# Fitting a minibinder to a corrinoid adenosyltransferase

A protein surface that mixes aromatic rings with charged side chains poses an awkward chemical problem. The rings favor being covered, while the charges give up their water at a cost unless something suitable replaces it. This site on a corrinoid adenosyltransferase from Bacteroidales has both, and a 65-residue minibinder faces it with a sheet and a helix.

Target sequence: MRIYTRKGDSGTTGIHGGMRVPKTDIRIETNGTLDELNSIIGIVRSFLDDAEKDNILREIQVNLMTAMSIVATPSESREINPRKLPYDAVEALEMKLDAITEKGCMEQDFVLPGGCRAAAFLHQARTVCRRAERQLWRLNEQDKVEGDVMRYVNRLSDLFFAMAREVNCDEGIDNERWKRFGKAGLFEE

Starting binder: MRRLLYEVGYIKVYADIERKGDKIYVVVVKDSFGYKTTSKFVFDASVPLKEIIEYGRLYAIIYYL

The two are predicted to dock like this:
Amino acid sequence: MRIYTRKGDSGTTGIHGGMRVPKTDIRIETNGTLDELNSIIGIVRSFLDDAEKDNILREIQVNLMTAMSIVATPSESREINPRKLPYDAVEALEMKLDAITEKGCMEQDFVLPGGCRAAAFLHQARTVCRRAERQLWRLNEQDKVEGDVMRYVNRLSDLFFAMAREVNCDEGIDNERWKRFGKAGLFEE
Amino acid sequence: MRRLLYEVGYIKVYADIERKGDKIYVVVVKDSFGYKTTSKFVFDASVPLKEIIEYGRLYAIIYYL
């Protein structure tokens, strides 16, 4: 048995349901971005010592694997894909987001993305998540995407933003302010 | 009051602005086909509305779009 095929050599690739599509197809691009996001979360987890945050991020990684399966499935084949996001997946994100907000680690100034390594990579996860969201909406224009996936990815970028600030807050690391845009009194010290 | 700050593609961003005493409370909302994200800010009442609007627009560009 060969471990490779030559079907990809014509600039096409397979997706769920056995259909061949161009490699630049938005469905393929979206899944690639979700996969990239999931890899970045793995990097964040490698720098965390906090079991609670690690468990939350692990759950997110599992849910992203499910989201990728859903996204890879054309809407016409959706009923044959048994994968579903947990019914409370978005609520779990919202509960954590609310908890971070109550800690008072949020600040009003514009900040440079960065801090400790986990925070820096959480900012990267945030921006890649936003790219995936834009790609999901582009895909949705061609083939309807499950609303649960759309809601999950939308809320997830908010959570990464909040977690990046929480991690720096927990470590006692101040965010660097973007002073250049603080001239209007609102952003000056 | 409510001010539309940005509308691009599937995203609408607006600010809900309320003056209470010596403070101005602002909620900047990203609405993506009904999926909403909010961020809350507080300004001194002396800050001109024009500058609050510019803050909200910049926030949207950096963090919501």

All structures here are models, and the effects on binding are estimates that no experiment has tested. Each mutant is built on and compared with the current lead, the best design up to that point. Mutations are always in the binder.

## The helix and the loops

The first mutant combines F43->P and Y63->L. F43, on the binder's fourth strand, rests against target L186. Y63, on the helix, touches target F110 and F161 and hydrogen-bonds to the backbone of target V111.

The pair is predicted to diminish binding, and the model no longer places the binder reliably. Proline tends to disrupt strands, and leucine lacks tyrosine's ring and hydroxyl, so either mutation could be responsible.

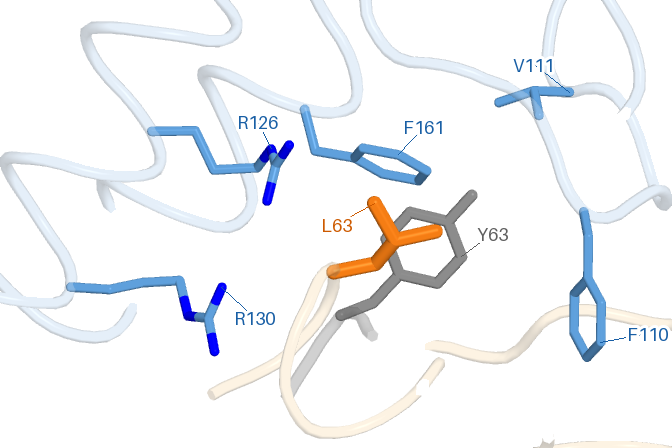
Y63->L near target F110, V111 and F161, with the old side chain in gray, the new one in orange and target residues in blue. The close-ups each come from a single predicted structure, whose polar contacts are dashed; the text counts only contacts that most of the models share.

Y10->Q changes a loop tyrosine that leans on target W137. It is predicted to be harmless but no help, so the starting design stays. The glutamine finds no lasting partner, and binder Y55 loses touch with target F187. Neither contact appears essential in this design.

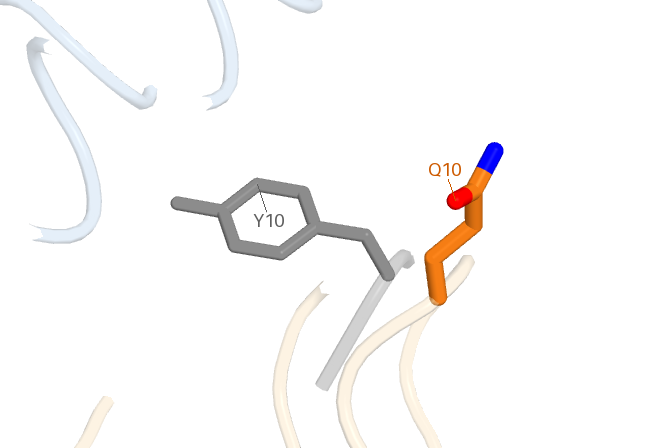
Y10->Q, with the old binder overlaid on the new pose and no target residue near enough to show.

L65->R alters the binder's terminal residue, whose backbone hydrogen-bonds to target R130. Predicted binding is essentially unchanged, and leucine stays. Arginine makes the same bond, as expected of an interaction that needs no particular side chain. Binder Y55 again parts from target F187.

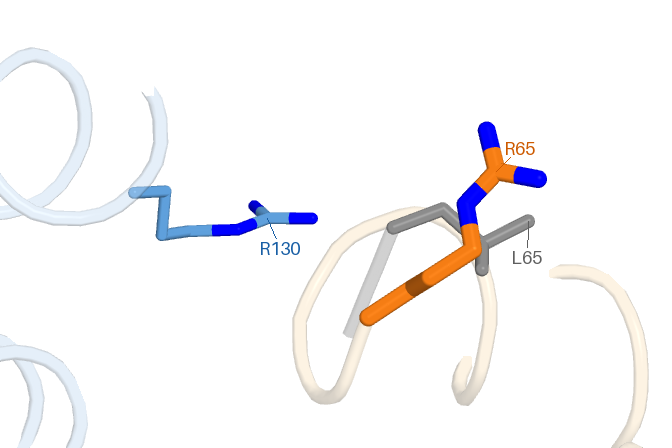
L65->R beside target R130.

Y55->M replaces a helix tyrosine lying against target F110 and F187. This is predicted to boost binding, and the mutant becomes the current lead. The binder shifts position, with methionine touching target F110 and F181. A flexible, nonpolar chain may fit among these rings more easily than a rigid tyrosine does.

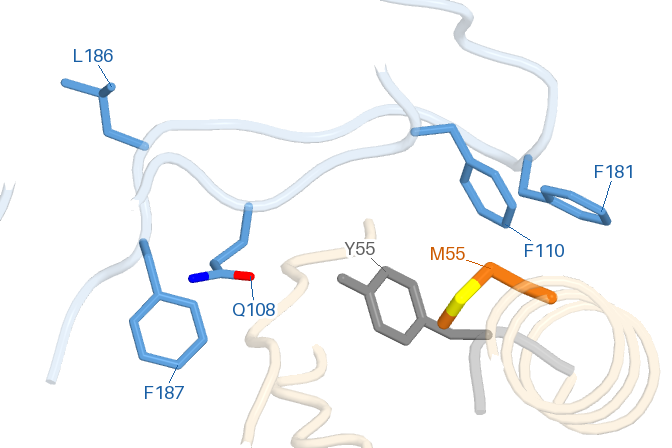
Y55->M among target F110, F181 and F187.

## The fourth strand and its surroundings

T37->I changes a fourth-strand threonine that only grazes target D158. The result is a predicted gain, and the mutation is carried forward. Isoleucine sits against D158, binder K30 now reaches that aspartate too, and binder Y35 gains a hydrogen bond to the backbone of target E94. Isoleucine keeps the branched shape that strands favor while adding bulk, which may seat this part of the sheet better.

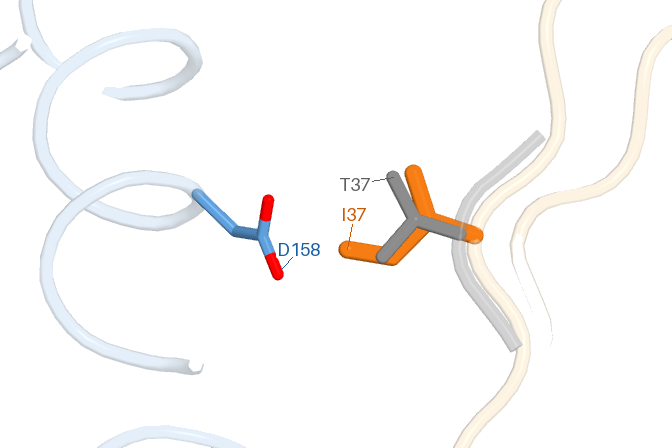
T37->I next to target D158.

One position along, T38->R replaces a threonine in marginal contact with target Q108. The prediction is neutral, and the current lead stands. Binder F33 picks up a contact with target M150, but the arginine itself only brushes Q108, so its length and charge seem to go unused.

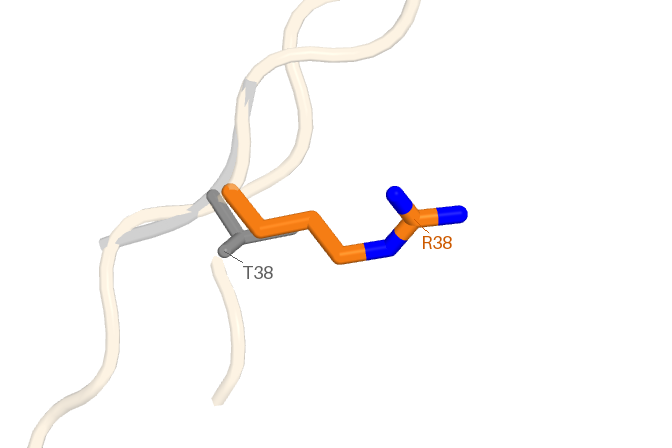
T38->R, with no target residue close enough to appear.

The next mutant carries I37->K, D44->W, Y59->I and I61->Q. On the strand, I37 touches target D158 and D44 skims target A184. On the helix, Y59 lies against target F110, and the backbone of I61 hydrogen-bonds to target R130.

The predicted loss is large, and no dependable bound arrangement emerges. Giving up the packing of I37 or Y59 is a plausible cause, but the four mutations cannot be judged separately.

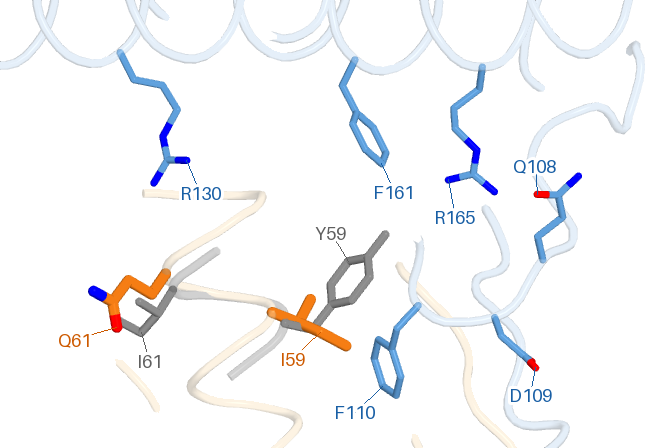
Y59->I and I61->Q, with target residues including F110, R130 and F161.

F33->E comes paired with I61->D. F33 sits in a loop against target R151 and N154, while I61 meets target R130 through its backbone. Together the mutations are predicted to be helpful, and both enter the current lead.

E33 forms a salt bridge with target R151, and D61 keeps the backbone bond. Binder Y10 moves from target W137 to R151, and binder K30 gains a hydrogen bond to target N154, as binder S32 loses its bonds to target N154 and R155. Acids near arginines make chemical sense, though neither mutation can be credited alone.

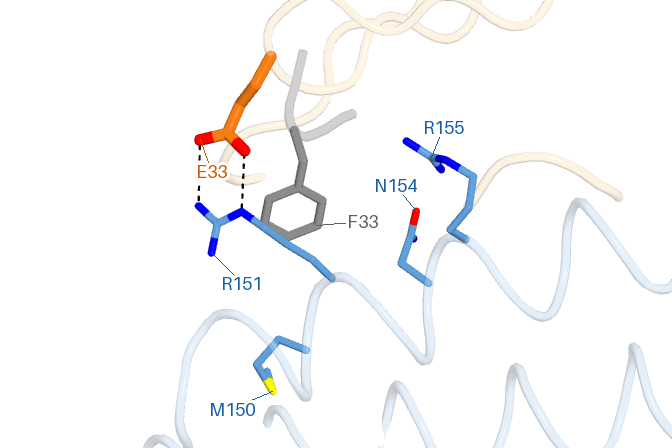
F33->E beside target M150, R151, N154 and R155.

T38->R returns on this new background, where the threonine still lies at the fringe of target Q108. Again there is no appreciable predicted change, and it is not kept. Arginine engages Q108 no better than before.

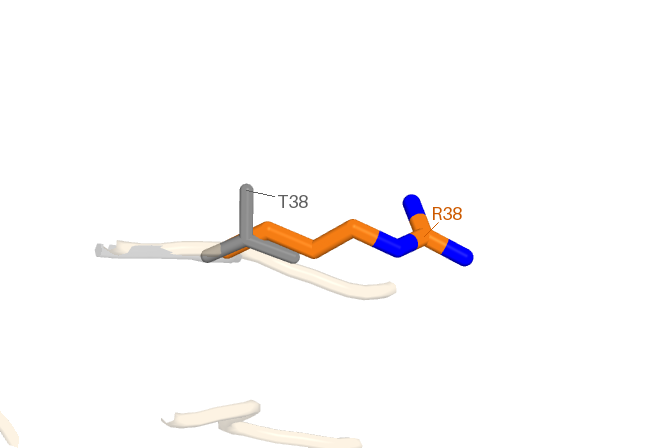
T38->R, without any target residue in drawing range.

Y35->Q changes a fourth-strand tyrosine nestled against target E94, L97, D98 and R155, with hydrogen bonds to D98 and the E94 backbone. It is predicted to diminish binding sharply, and the binder's placement becomes uncertain. Glutamine can form hydrogen bonds too, but it probably lacks the reach and broad, flat surface that let tyrosine bond and pack at once.

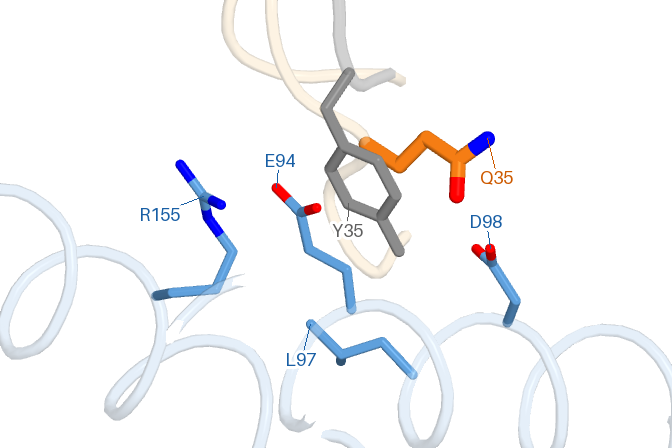
Y35->Q amid target E94, L97, D98 and R155.

## The wider sheet, its loops and the target's tail

K12->E reverses a charge on the second strand, where the lysine has no persistent contact with the target. The swap is predicted to be harmless, and the current lead is unchanged. Glutamate finds no partner either, which probably explains the indifference.

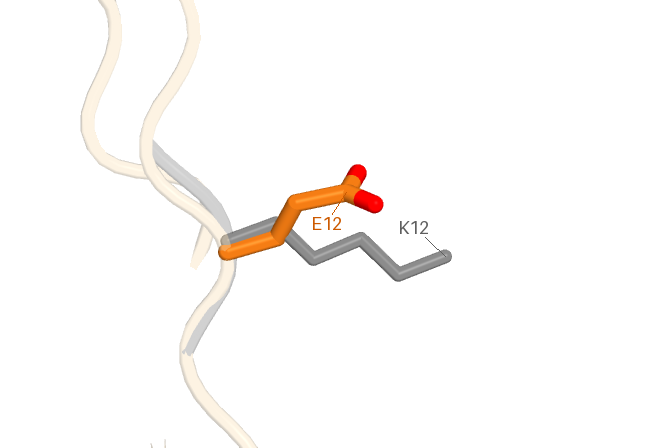
K12->E, too far from the target for any of its residues to be shown.

V27->I and I62->F enlarge two nonpolar residues. V27, on the third strand, touches F187 in the target's tail. I62, on the helix, touches target F110 and makes a backbone hydrogen bond to target R130. Predicted binding stays about level, so the pair is set aside.

I27 keeps the valine's contact. F62 spans target F110 and W178 while its backbone bond moves to target R126, and binder Y10 regains target W137. The contacts do not explain why this extra packing brings no benefit.

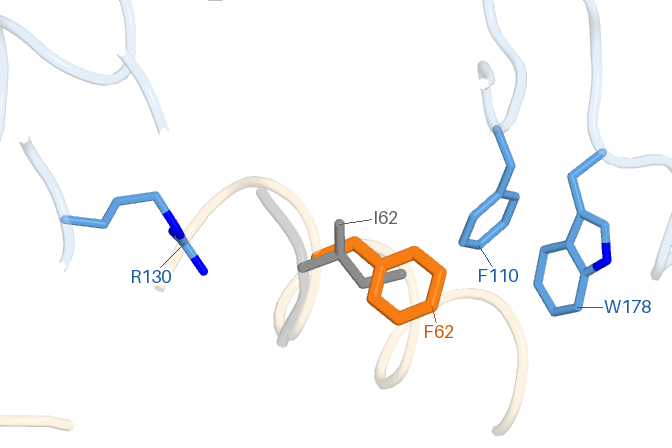
I62->F with target F110, R130 and W178.

F43->D replaces the fourth-strand phenylalanine, which in the current lead lies over target G182 and K183. The mutation is predicted to be very harmful, leaving no trustworthy model of the complex. Aspartate is small, charged and poorly suited to strands, so it may both remove packing and unsettle the binder's fold. The earlier mutant containing F43->P fits that reading.

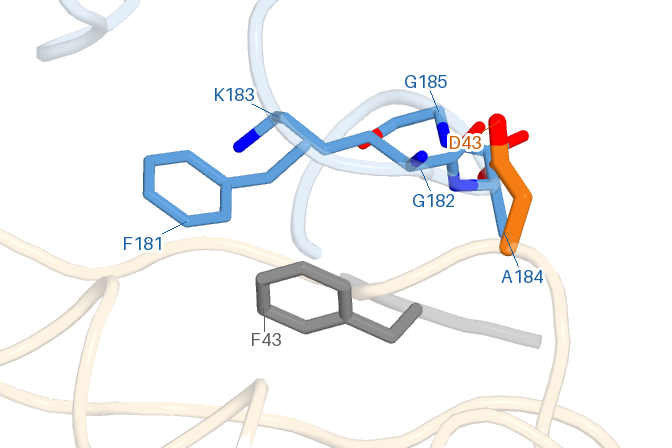
F43->D overlaid on the earlier design's pose, alongside target F181 through G185.

Y10->Q comes up again, with the tyrosine now resting on target R151. This time it brings a large predicted loss, and the model cannot settle on a position for the binder. Since the same mutation is tolerated in the starting design, context must matter. Perhaps the ring now steadies R151 for its salt bridge with binder E33.

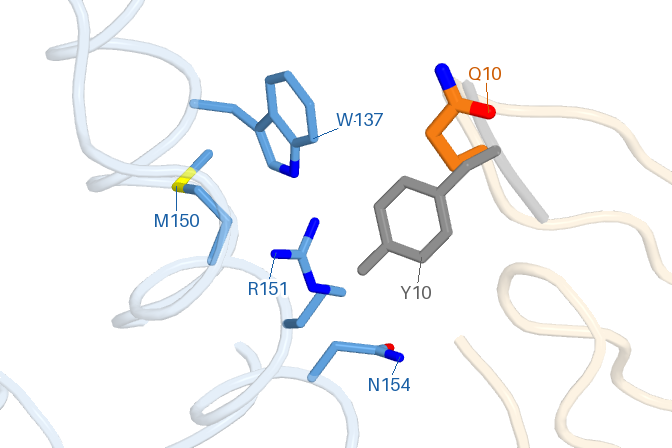
Y10->Q near target W137, M150, R151 and N154.

Another mutant combines K40->Y, F43->N, V47->E and E51->M, all facing the target's tail. K40 touches target F187 and forms a salt bridge with target E189. F43 covers target G182 and K183, V47 just reaches G182, and E51 lies against target F181.

The set is predicted to diminish binding greatly, with no reliable arrangement to inspect. Losing the F43 ring is a reasonable suspect given F43->D, but the lost salt bridge or the other mutations could contribute.

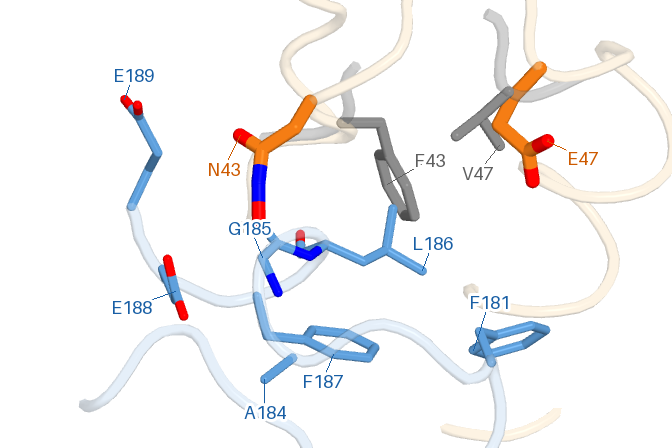
F43->N and V47->E, with target residues including F181, L186 and F187.

## Around the target's aromatic rings

M55->Y restores the original residue where methionine touches target F110 and F181. The predicted loss is large, and methionine stays.

Tyrosine reaches both rings and even hydrogen-bonds to the backbone of target Q108, but the binder shifts. Binder Y10 leaves target R151 for W137, which binder S32 also meets. Binder K30 moves away from target D158 and R155 to pair with target E133. The bulkier ring seems to push the whole interface into a less favorable position, despite the new bonds.

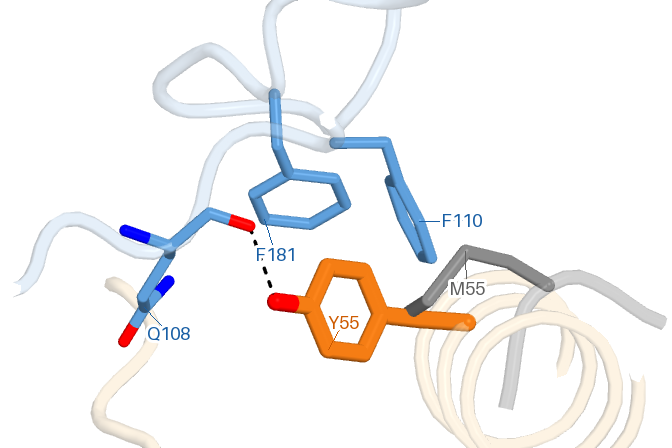
M55->Y beside target Q108, F110 and F181.

V27->I, T38->R, V42->L and I62->F arrive together. V27 touches target F187, T38 grazes target Q108, and I62 meets target F110 and R130. V42, on the fourth strand, contacts target L186 and F187 and shares a backbone-to-backbone hydrogen bond with target A184. The combination is predicted to boost binding and becomes the current lead.

F62 adds target W178 while keeping the isoleucine's partners. L42 retains only L186, I27 loses regular contact with the target, and R38 remains peripheral. The other mutations look neutral in earlier mutants, which points to V42->L or to a joint effect. It is never tested alone, however, and its reduced contacts offer no explanation.

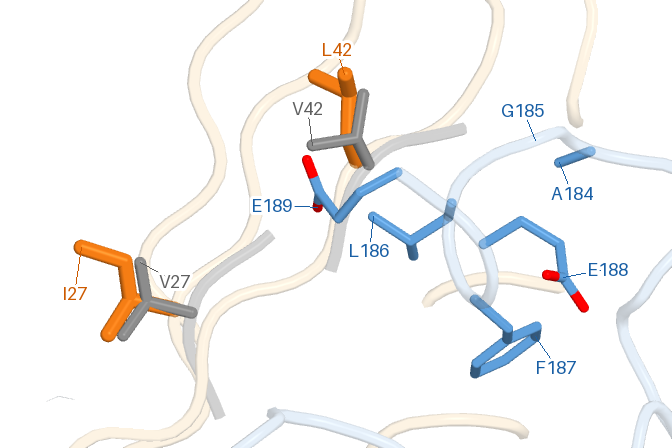
V42->L and V27->I near target A184, L186 and F187.

F41->M and L65->K change two lightly engaged residues. F41, on the fourth strand, skims target Q108, D109 and F187, while the terminal L65 now only brushes target R130. The pair is predicted to be harmful and is dropped.

M41 reaches target F110, and the K65 backbone bonds to R130. Binder Y10 also gains a hydrogen bond to the backbone of target M150. However, binder L42 loses target L186, and binder E51 and L58 both lose target F181. That lost packing may outweigh the additions.

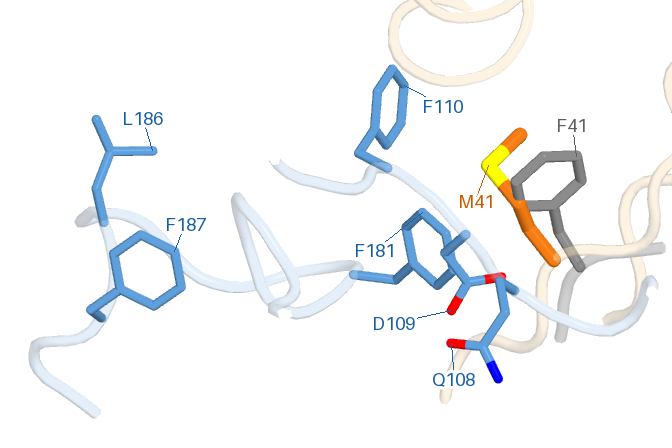
F41->M with target Q108, D109, F110 and F187 among its surroundings.

## The interface as a whole

The best design overall carries V27->I, F33->E, T37->I, T38->R, V42->L, Y55->M, I61->D and I62->F. It represents a large predicted gain over the start, and its interface is modeled with confidence.

Final binder: MRRLLYEVGYIKVYADIERKGDKIYVIVVKDSEGYKIRSKFLFDASVPLKEIIEMGRLYADFYYL

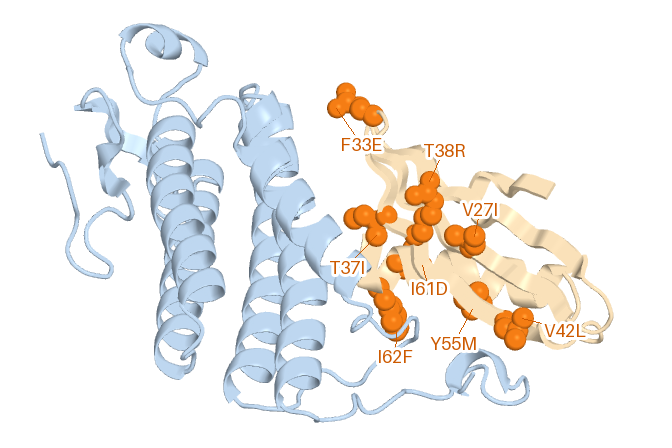
The whole final complex, with the target in pale blue, the binder in pale orange and side chains that differ from the start as orange spheres.

Against the target's F110, W178 and F181, the predictions favor a helix with a nonpolar and aromatic face, supplied here by M55, L58, Y59, F62 and Y63. Position 55 prefers flexible methionine to tyrosine, while 62 accepts isoleucine or phenylalanine. Y63 also hydrogen-bonds to the target backbone, and the helix's own backbone engages target R130.

Along the target's charged helices, the predictions favor tyrosine at binder position 35 for combined packing and hydrogen bonding, isoleucine at 37 against target L97 and D158, and an arrangement in which binder K30 pairs with D158. Target R151 appears well served by a glutamate at binder position 33 together with a tyrosine at 10.

Binder positions 12, 38 and 65 tolerate the single mutations tried. The predictions argue against trading Y35 for glutamine, doing the same to Y10 once it rests on target R151, or replacing F43 with a small polar residue. They also caution against adding contacts at the price of pulling the helix away from target F181.